# Side-chain variants of a minibinder against L-2,4-diaminobutyric acid acetyltransferase

The starting design is a 65-residue minibinder that lays two helices and a C-terminal loop against bacterial L-2,4-diaminobutyric acid acetyltransferase. Nothing has been assayed: all structures and effects on binding are model predictions.

Target sequence: MFRHPSIQDAPKIWRLVKESGILDLNSTYCYLILCKHFADTCLIADDNNELLAFVTGYRLPASQNSLFIWQIAVAEQARGRGLALSALKELLRRNAHHNVSFLETTVSPSNTASRALFMSLARDLNTELVEMPGFDESLFPTGNHESEPFIRLGPFDVKNLR

Starting design: STDYSKFTDAQRNAALTIMMKQFKEAVVENKEAKDAGDKKRAAYAQQKIDDLADIMAKVVSFIPY

Computed backbone of the complex, before any changes:
């Protein structure tokens, strides 16, 4: 079931990201900070203490009506249920009281699935999806990280969410 | 009714690439039709958008991020 995380969830999120083999693995400390200070803009799908999915994010400090989505993952055993899309929609509903009307994220060029997910979400929000230049490859000092183009959805009204 | 659970991730990503192109084209078409006041053309484009969004959401549900 969907709930906001606590710090006890951070090790589980870290393990899911590590096991994905695809997502950038942040430190456990990063996930602890997210779960402690940004819980209201993060969401997990939990079933009997088994982590099935998570979304991490925060509202932009300079634009509090914009929700930035950092990472999303679904556990292998939970695939095929639409949990990523459902979690994003639930997170938006739970943050409607902050007048969130834009969603932003970055999606590497090779991450076809994530881009399609946000295109489907844009339809459910009845809004446009705009791609913009984002973090250029040169900003990643190890030299083996793709660029991270920005994607923005909005303006939308969560009350119209399908 | 295609069973996307039986595809490889490479096959799912290839299908998504095609669908995303078609989706973007349908979105542009919908906007152009609305600007022209052509209700029949806009409705057809909107149906393509809706169908593609539903299919993409289903395919994506089988892929890790």

Both binder helices rest on the target helix spanning T112 to R123. Binder D50 and D54 form salt bridges with target R123, and D50 also pairs with target R162. Binder S61 and F62 meet a target loop at G80, while the binder's last residue, Y65, lies among target I72, A84, A113, S114 and L117. Each variant is built on and compared with the reference, the best design so far.

## K24I/S61L

The K24I/S61L variant is predicted to bind far more weakly than the starting design. Originally, binder K24 lies against target M119, and binder S61 shares a backbone hydrogen bond with target G80. The variant cannot be placed reliably, so contacts do not explain the loss.

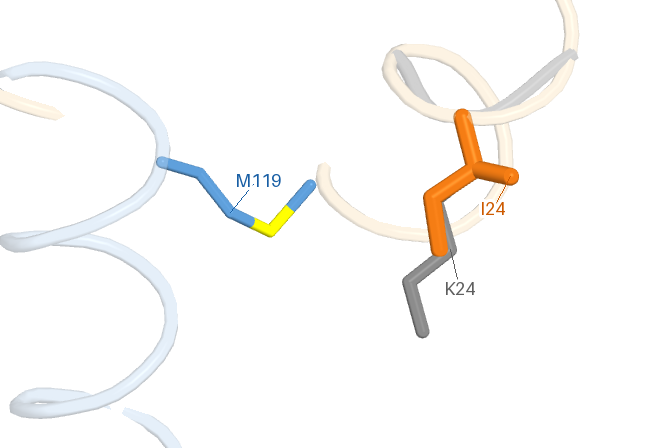
K24I near target M119, overlaid on the earlier pose, with the old side chain gray, the new orange and the target blue. Here and below, any dashes link polar atoms that lie close in one sampled model; some don't hold up in repeat predictions, and the text doesn't count them.

## V60S

Benchmarked against the reference, V60S ranks higher for predicted binding and is carried forward. Valine touches target A113, A116 and L117, whereas serine touches only A113. Elsewhere some packing is lost, but binder M56 reaches target M119, and binder K58 and Y65 gain hydrogen bonds to target G80 and N111, respectively. A smaller side chain may let the helix settle better.

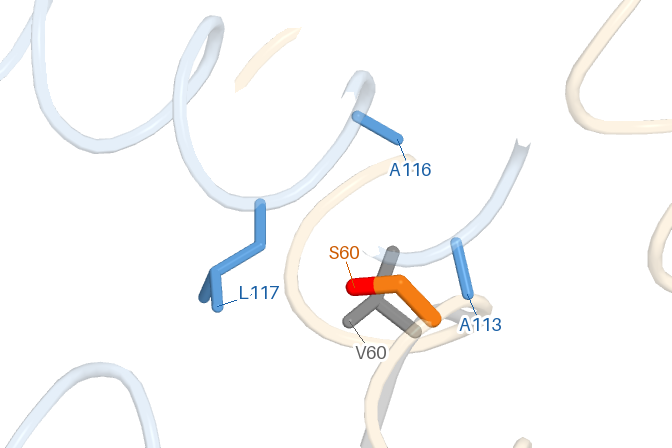
V60S beside target A113, A116 and L117.

## S61K/F62N

If S61K/F62N is introduced, binding is expected to weaken greatly. Both original residues lie against target G80, and the variant has no dependable pose. A long charged side chain or the missing ring could disturb the fit, but the cause is unresolved.

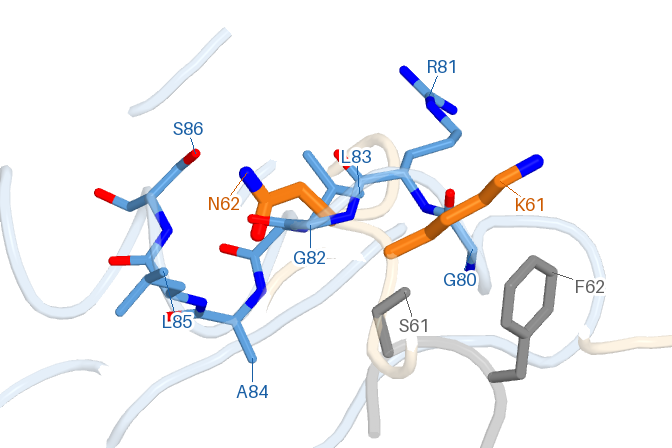
S61K/F62N overlaid on the earlier pose, beside target G80 to S86.

## I18V/L63 substitution: I18V/I63L

As a result of I18V/I63L, predicted affinity is gained, and this variant becomes the reference. Binder position 18 makes no lasting target contact in either form, and leucine at 63 meets target A113 as isoleucine does. The contacts do not explain the gain.

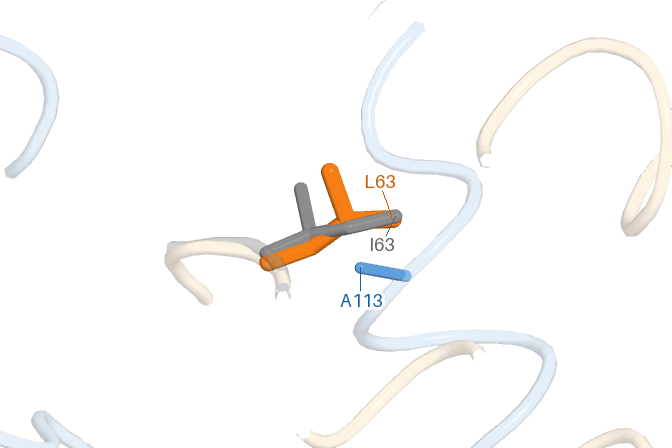
I63L beside target A113.

## A53Q/S60N

Computationally, the binder carrying A53Q/S60N binds very unfavorably compared with the reference. Binder Q53 still touches target R123 but lacks alanine's backbone hydrogen bond to target S120. Binder N60 meets target A116 and L117 instead of A113, and binder D50 loses its bonds to R123. The larger side chains may push the helices apart.

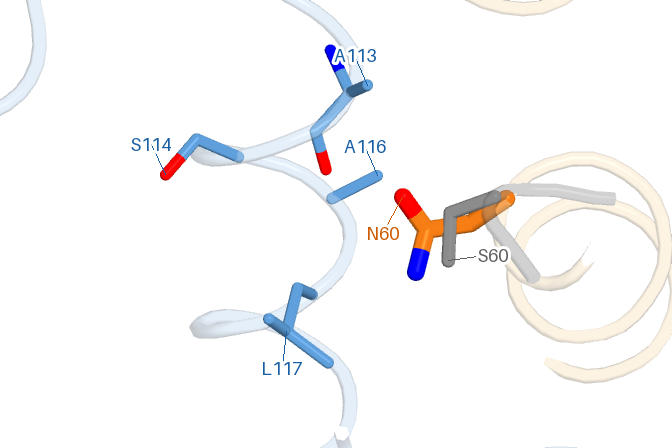
S60N with target A113, S114, A116 and L117.

## Y65V

The Y65V variant is predicted to bind about as strongly as the reference, which is retained. Valine keeps contact with target I72, A113 and S114 and the backbone hydrogen bond to N111, but loses V74, A84, L117 and the bond to S114. The aromatic ring appears dispensable.

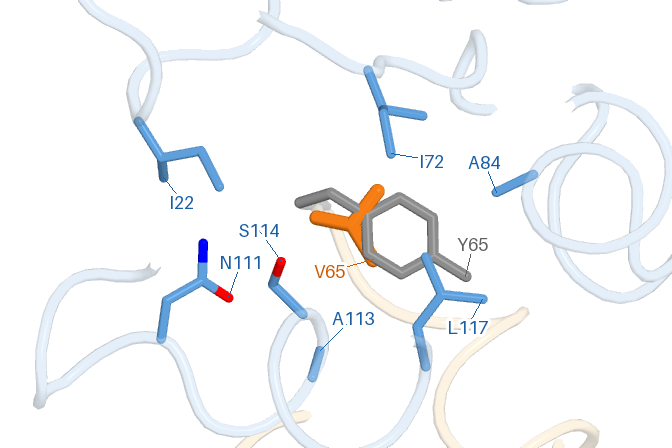
Y65V among target I72, A84, N111, A113, S114 and L117.

## D50T

Against the reference, D50T ranks far lower for predicted binding. Threonine hydrogen-bonds to target R123 but, being neutral, cannot replace aspartate's salt bridges to R123 and R162. These arginines probably need a negatively charged partner.

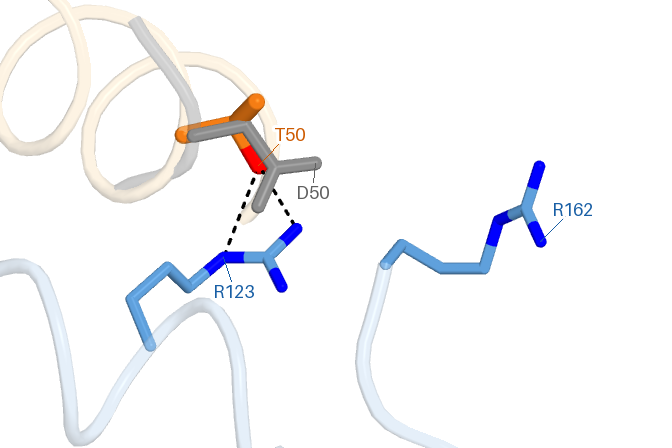
D50T beside target R123 and R162.

## I49D/D54Y

If I49D/D54Y is introduced, binding is expected to weaken. Tyrosine gives up the salt bridge from binder D54 to target R123 and finds no stable contact. Binder position 49 only grazes R123 in either form, so the new acid seems poorly placed to compensate.

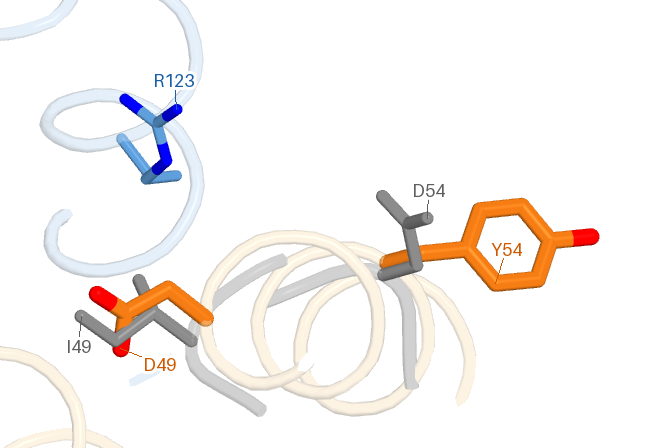
I49D/D54Y beside target R123.

## D50W

With D50W, much predicted affinity is lost. Tryptophan lies against target R123 and keeps the backbone hydrogen bond, but the salt bridges to R123 and R162 disappear, as does binder M56's contact with target A116. Added surface is apparently no substitute for charge.

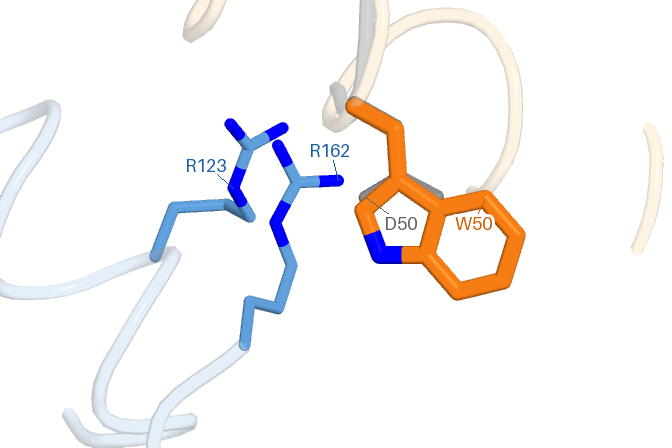
D50W beside target R123 and R162.

## K58R/L63V

In the model, K58R/L63V binds much less favorably than the reference. Arginine loses lysine's hydrogen bond to the backbone of target G80. Valine still touches target A113, but nearby binder Y65 loses contact with target V74 and its hydrogen bond to S114. The tail may sit less well, although either mutation could be responsible.

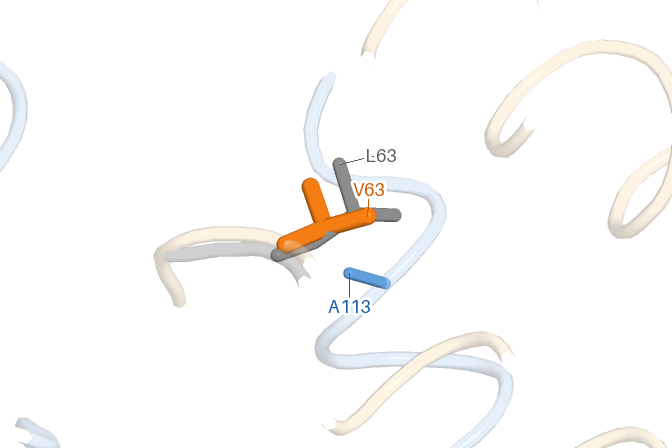
L63V beside target A113.

## D50P/S60V

The D50P/S60V variant is predicted to bind far more weakly than the reference. Proline removes the salt bridges, scarcely reaches target R123 and may distort the binder helix. Valine regains target A116 and L117, while binder Y65 loses its backbone hydrogen bonds. Given the earlier single mutations, both changes probably contribute.

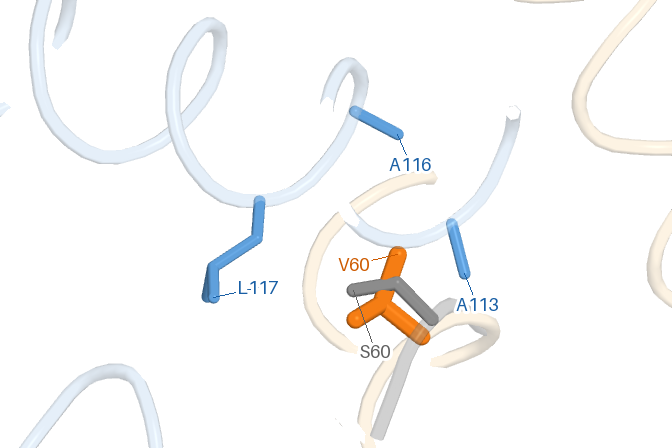
S60V beside target A113, A116 and L117.

## F23I/A57Q

Benchmarked against the reference, F23I/A57Q ranks far lower for predicted binding. Isoleucine only brushes target M119, on which phenylalanine rests. Glutamine touches target L85 and S120 but loses alanine's backbone hydrogen bond to S120, and binder D50 parts from target R162. Looser packing at 23 and crowding at 57 are both plausible causes.

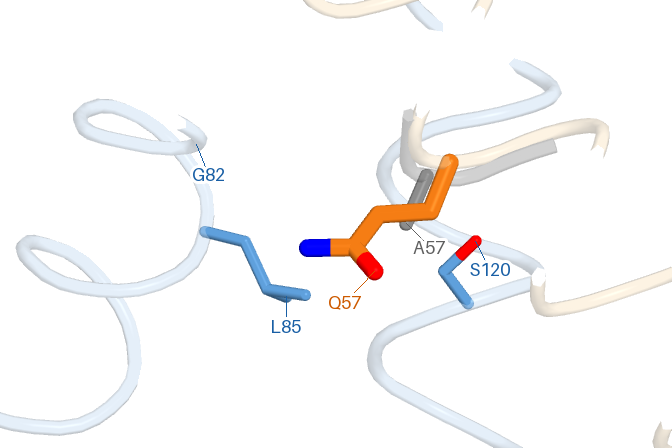
A57Q with target G82, L85 and S120.

## D50N/S61H

If D50N/S61H is introduced, modelled binding weakens sharply. Asparagine resembles aspartate in shape and keeps the backbone hydrogen bond to target R123, but forms no salt bridges. Histidine preserves serine's interactions with target G80 and adds G82 and L85. Lost charge fits the other results at binder position 50, though histidine may also carry a cost.

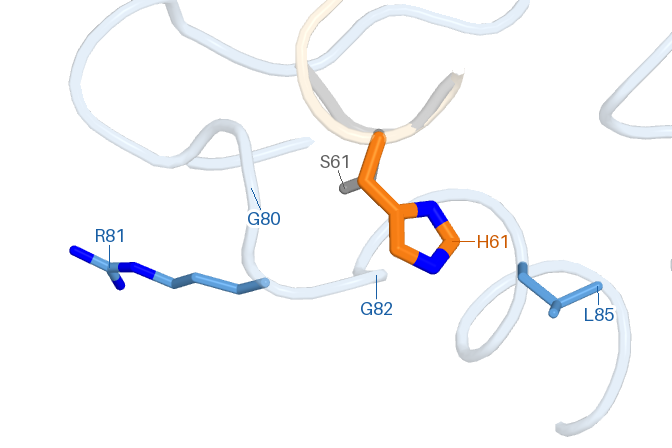
S61H with target G80, R81, G82 and L85.

## S60E

As a result of S60E, predicted affinity falls steeply. Glutamate loses serine's contact with target A113, the binder shifts, and its hydrogen bonds to target S120, G80 and N111 from A57, K58 and Y65 break. A long, charged side chain seems ill suited to this close, largely nonpolar patch.

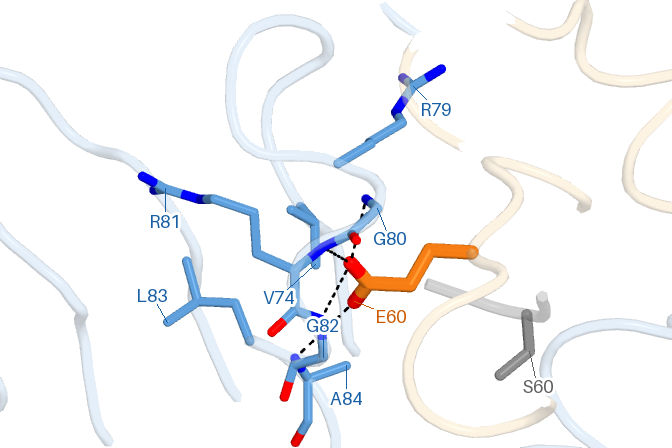
S60E with target V74 and R79 to A84.

## D35A/K58E

Computationally, D35A/K58E binds favorably compared with the reference and replaces it. Neither new residue holds a target contact, and lysine's hydrogen bond to target G80 is lost, so contacts do not account for the gain. Glutamate might suit the arginine-rich site at longer range, but neither mutation is tested alone.

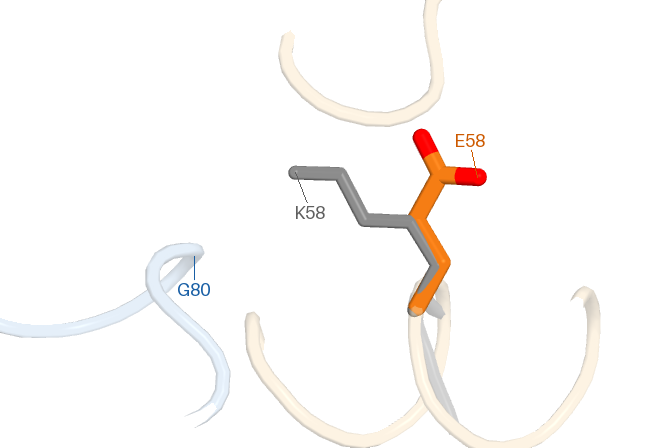
K58E near target G80.

## F62V

The F62V variant is predicted to bind more weakly than the new reference. Phenylalanine covers target G80, whereas valine only skims R79 and G80, and binder Y65 loses its hydrogen bond to target S114. Glycine leaves the backbone exposed, which probably suits a flat ring better than a short branch.

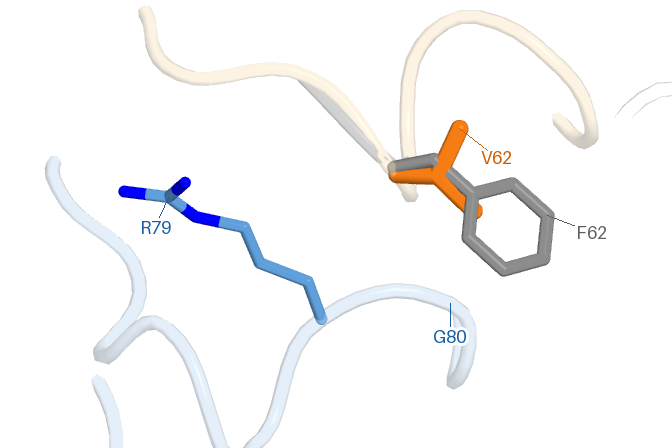
F62V beside target R79 and G80.

## M20S/K24V

M20S/K24V ranks about level with the reference for predicted binding and is not kept. Methionine spans target T112, R115, A116 and M119; serine retains only M119, which valine at 24 now hardly reaches. A new hydrogen bond from binder N13 to target T112, and contact between binder L16 and target A113, may offset the lost packing.

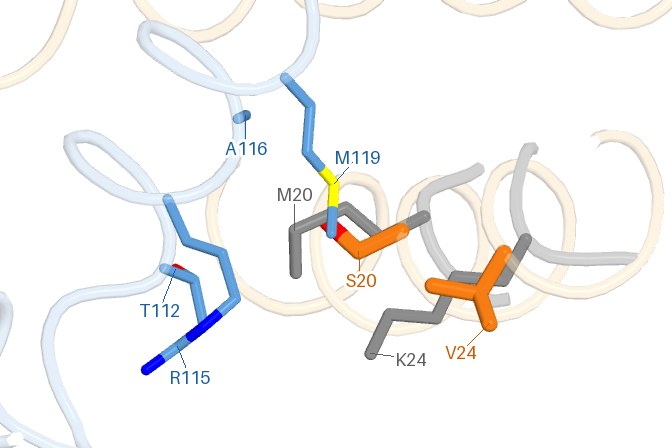
M20S/K24V with target T112, R115, A116 and M119.

## F23K/F62I

If F23K/F62I is introduced, binding is expected to weaken greatly. Lysine maintains contact with target M119, but isoleucine makes only glancing contact at target R79 and G80, and binder D50 loses its salt bridge to target R162. Both the missing ring at 62 and a positive charge near the target's arginines may contribute.

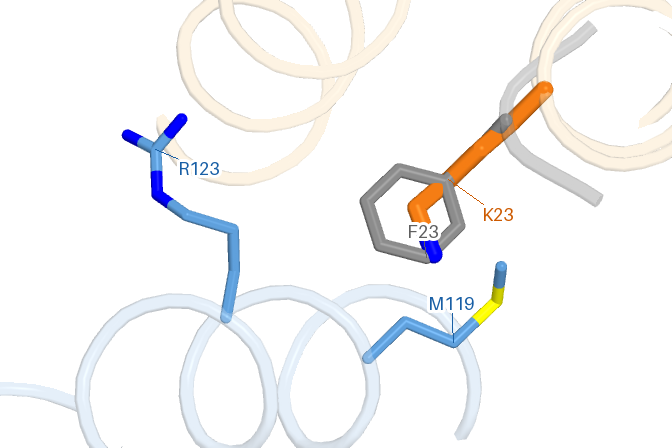
F23K beside target M119 and R123.

## V60S/I18V/I63L/D35A/K58E

The best design overall carries these five mutations. It ranks far above the start for predicted binding, and its interface is modelled with confidence.

Final design: STDYSKFTDAQRNAALTVMMKQFKEAVVENKEAKAAGDKKRAAYAQQKIDDLADIMAEVSSFLPY

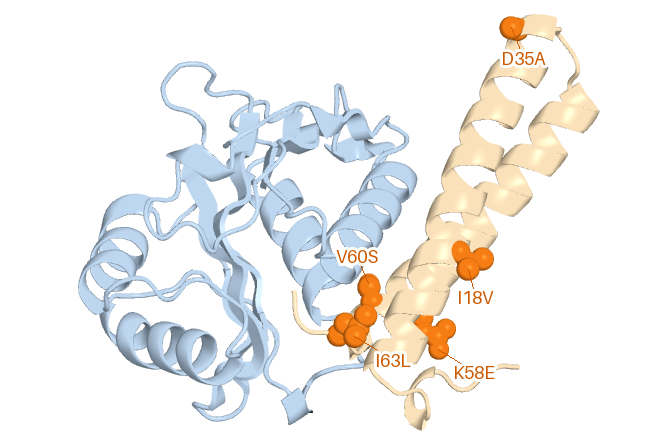
The final complex, with the target pale blue, the binder pale orange and side chains that differ from the start as orange spheres.

The predictions favor an acid at binder position 50, facing target R123 and R162, and less certainly another at 54. Along the target helix they favor a small serine at 60, and against target G80 a phenylalanine at 62. Paired mutations give more tentative support to binder F23, A53, A57, E58, S61 and L63, while the side chains of M20, K24 and Y65 appear replaceable despite their contacts. The changes to avoid are neutralizing position 50, enlarging position 60 and exchanging the ring at 62 for a branched aliphatic side chain.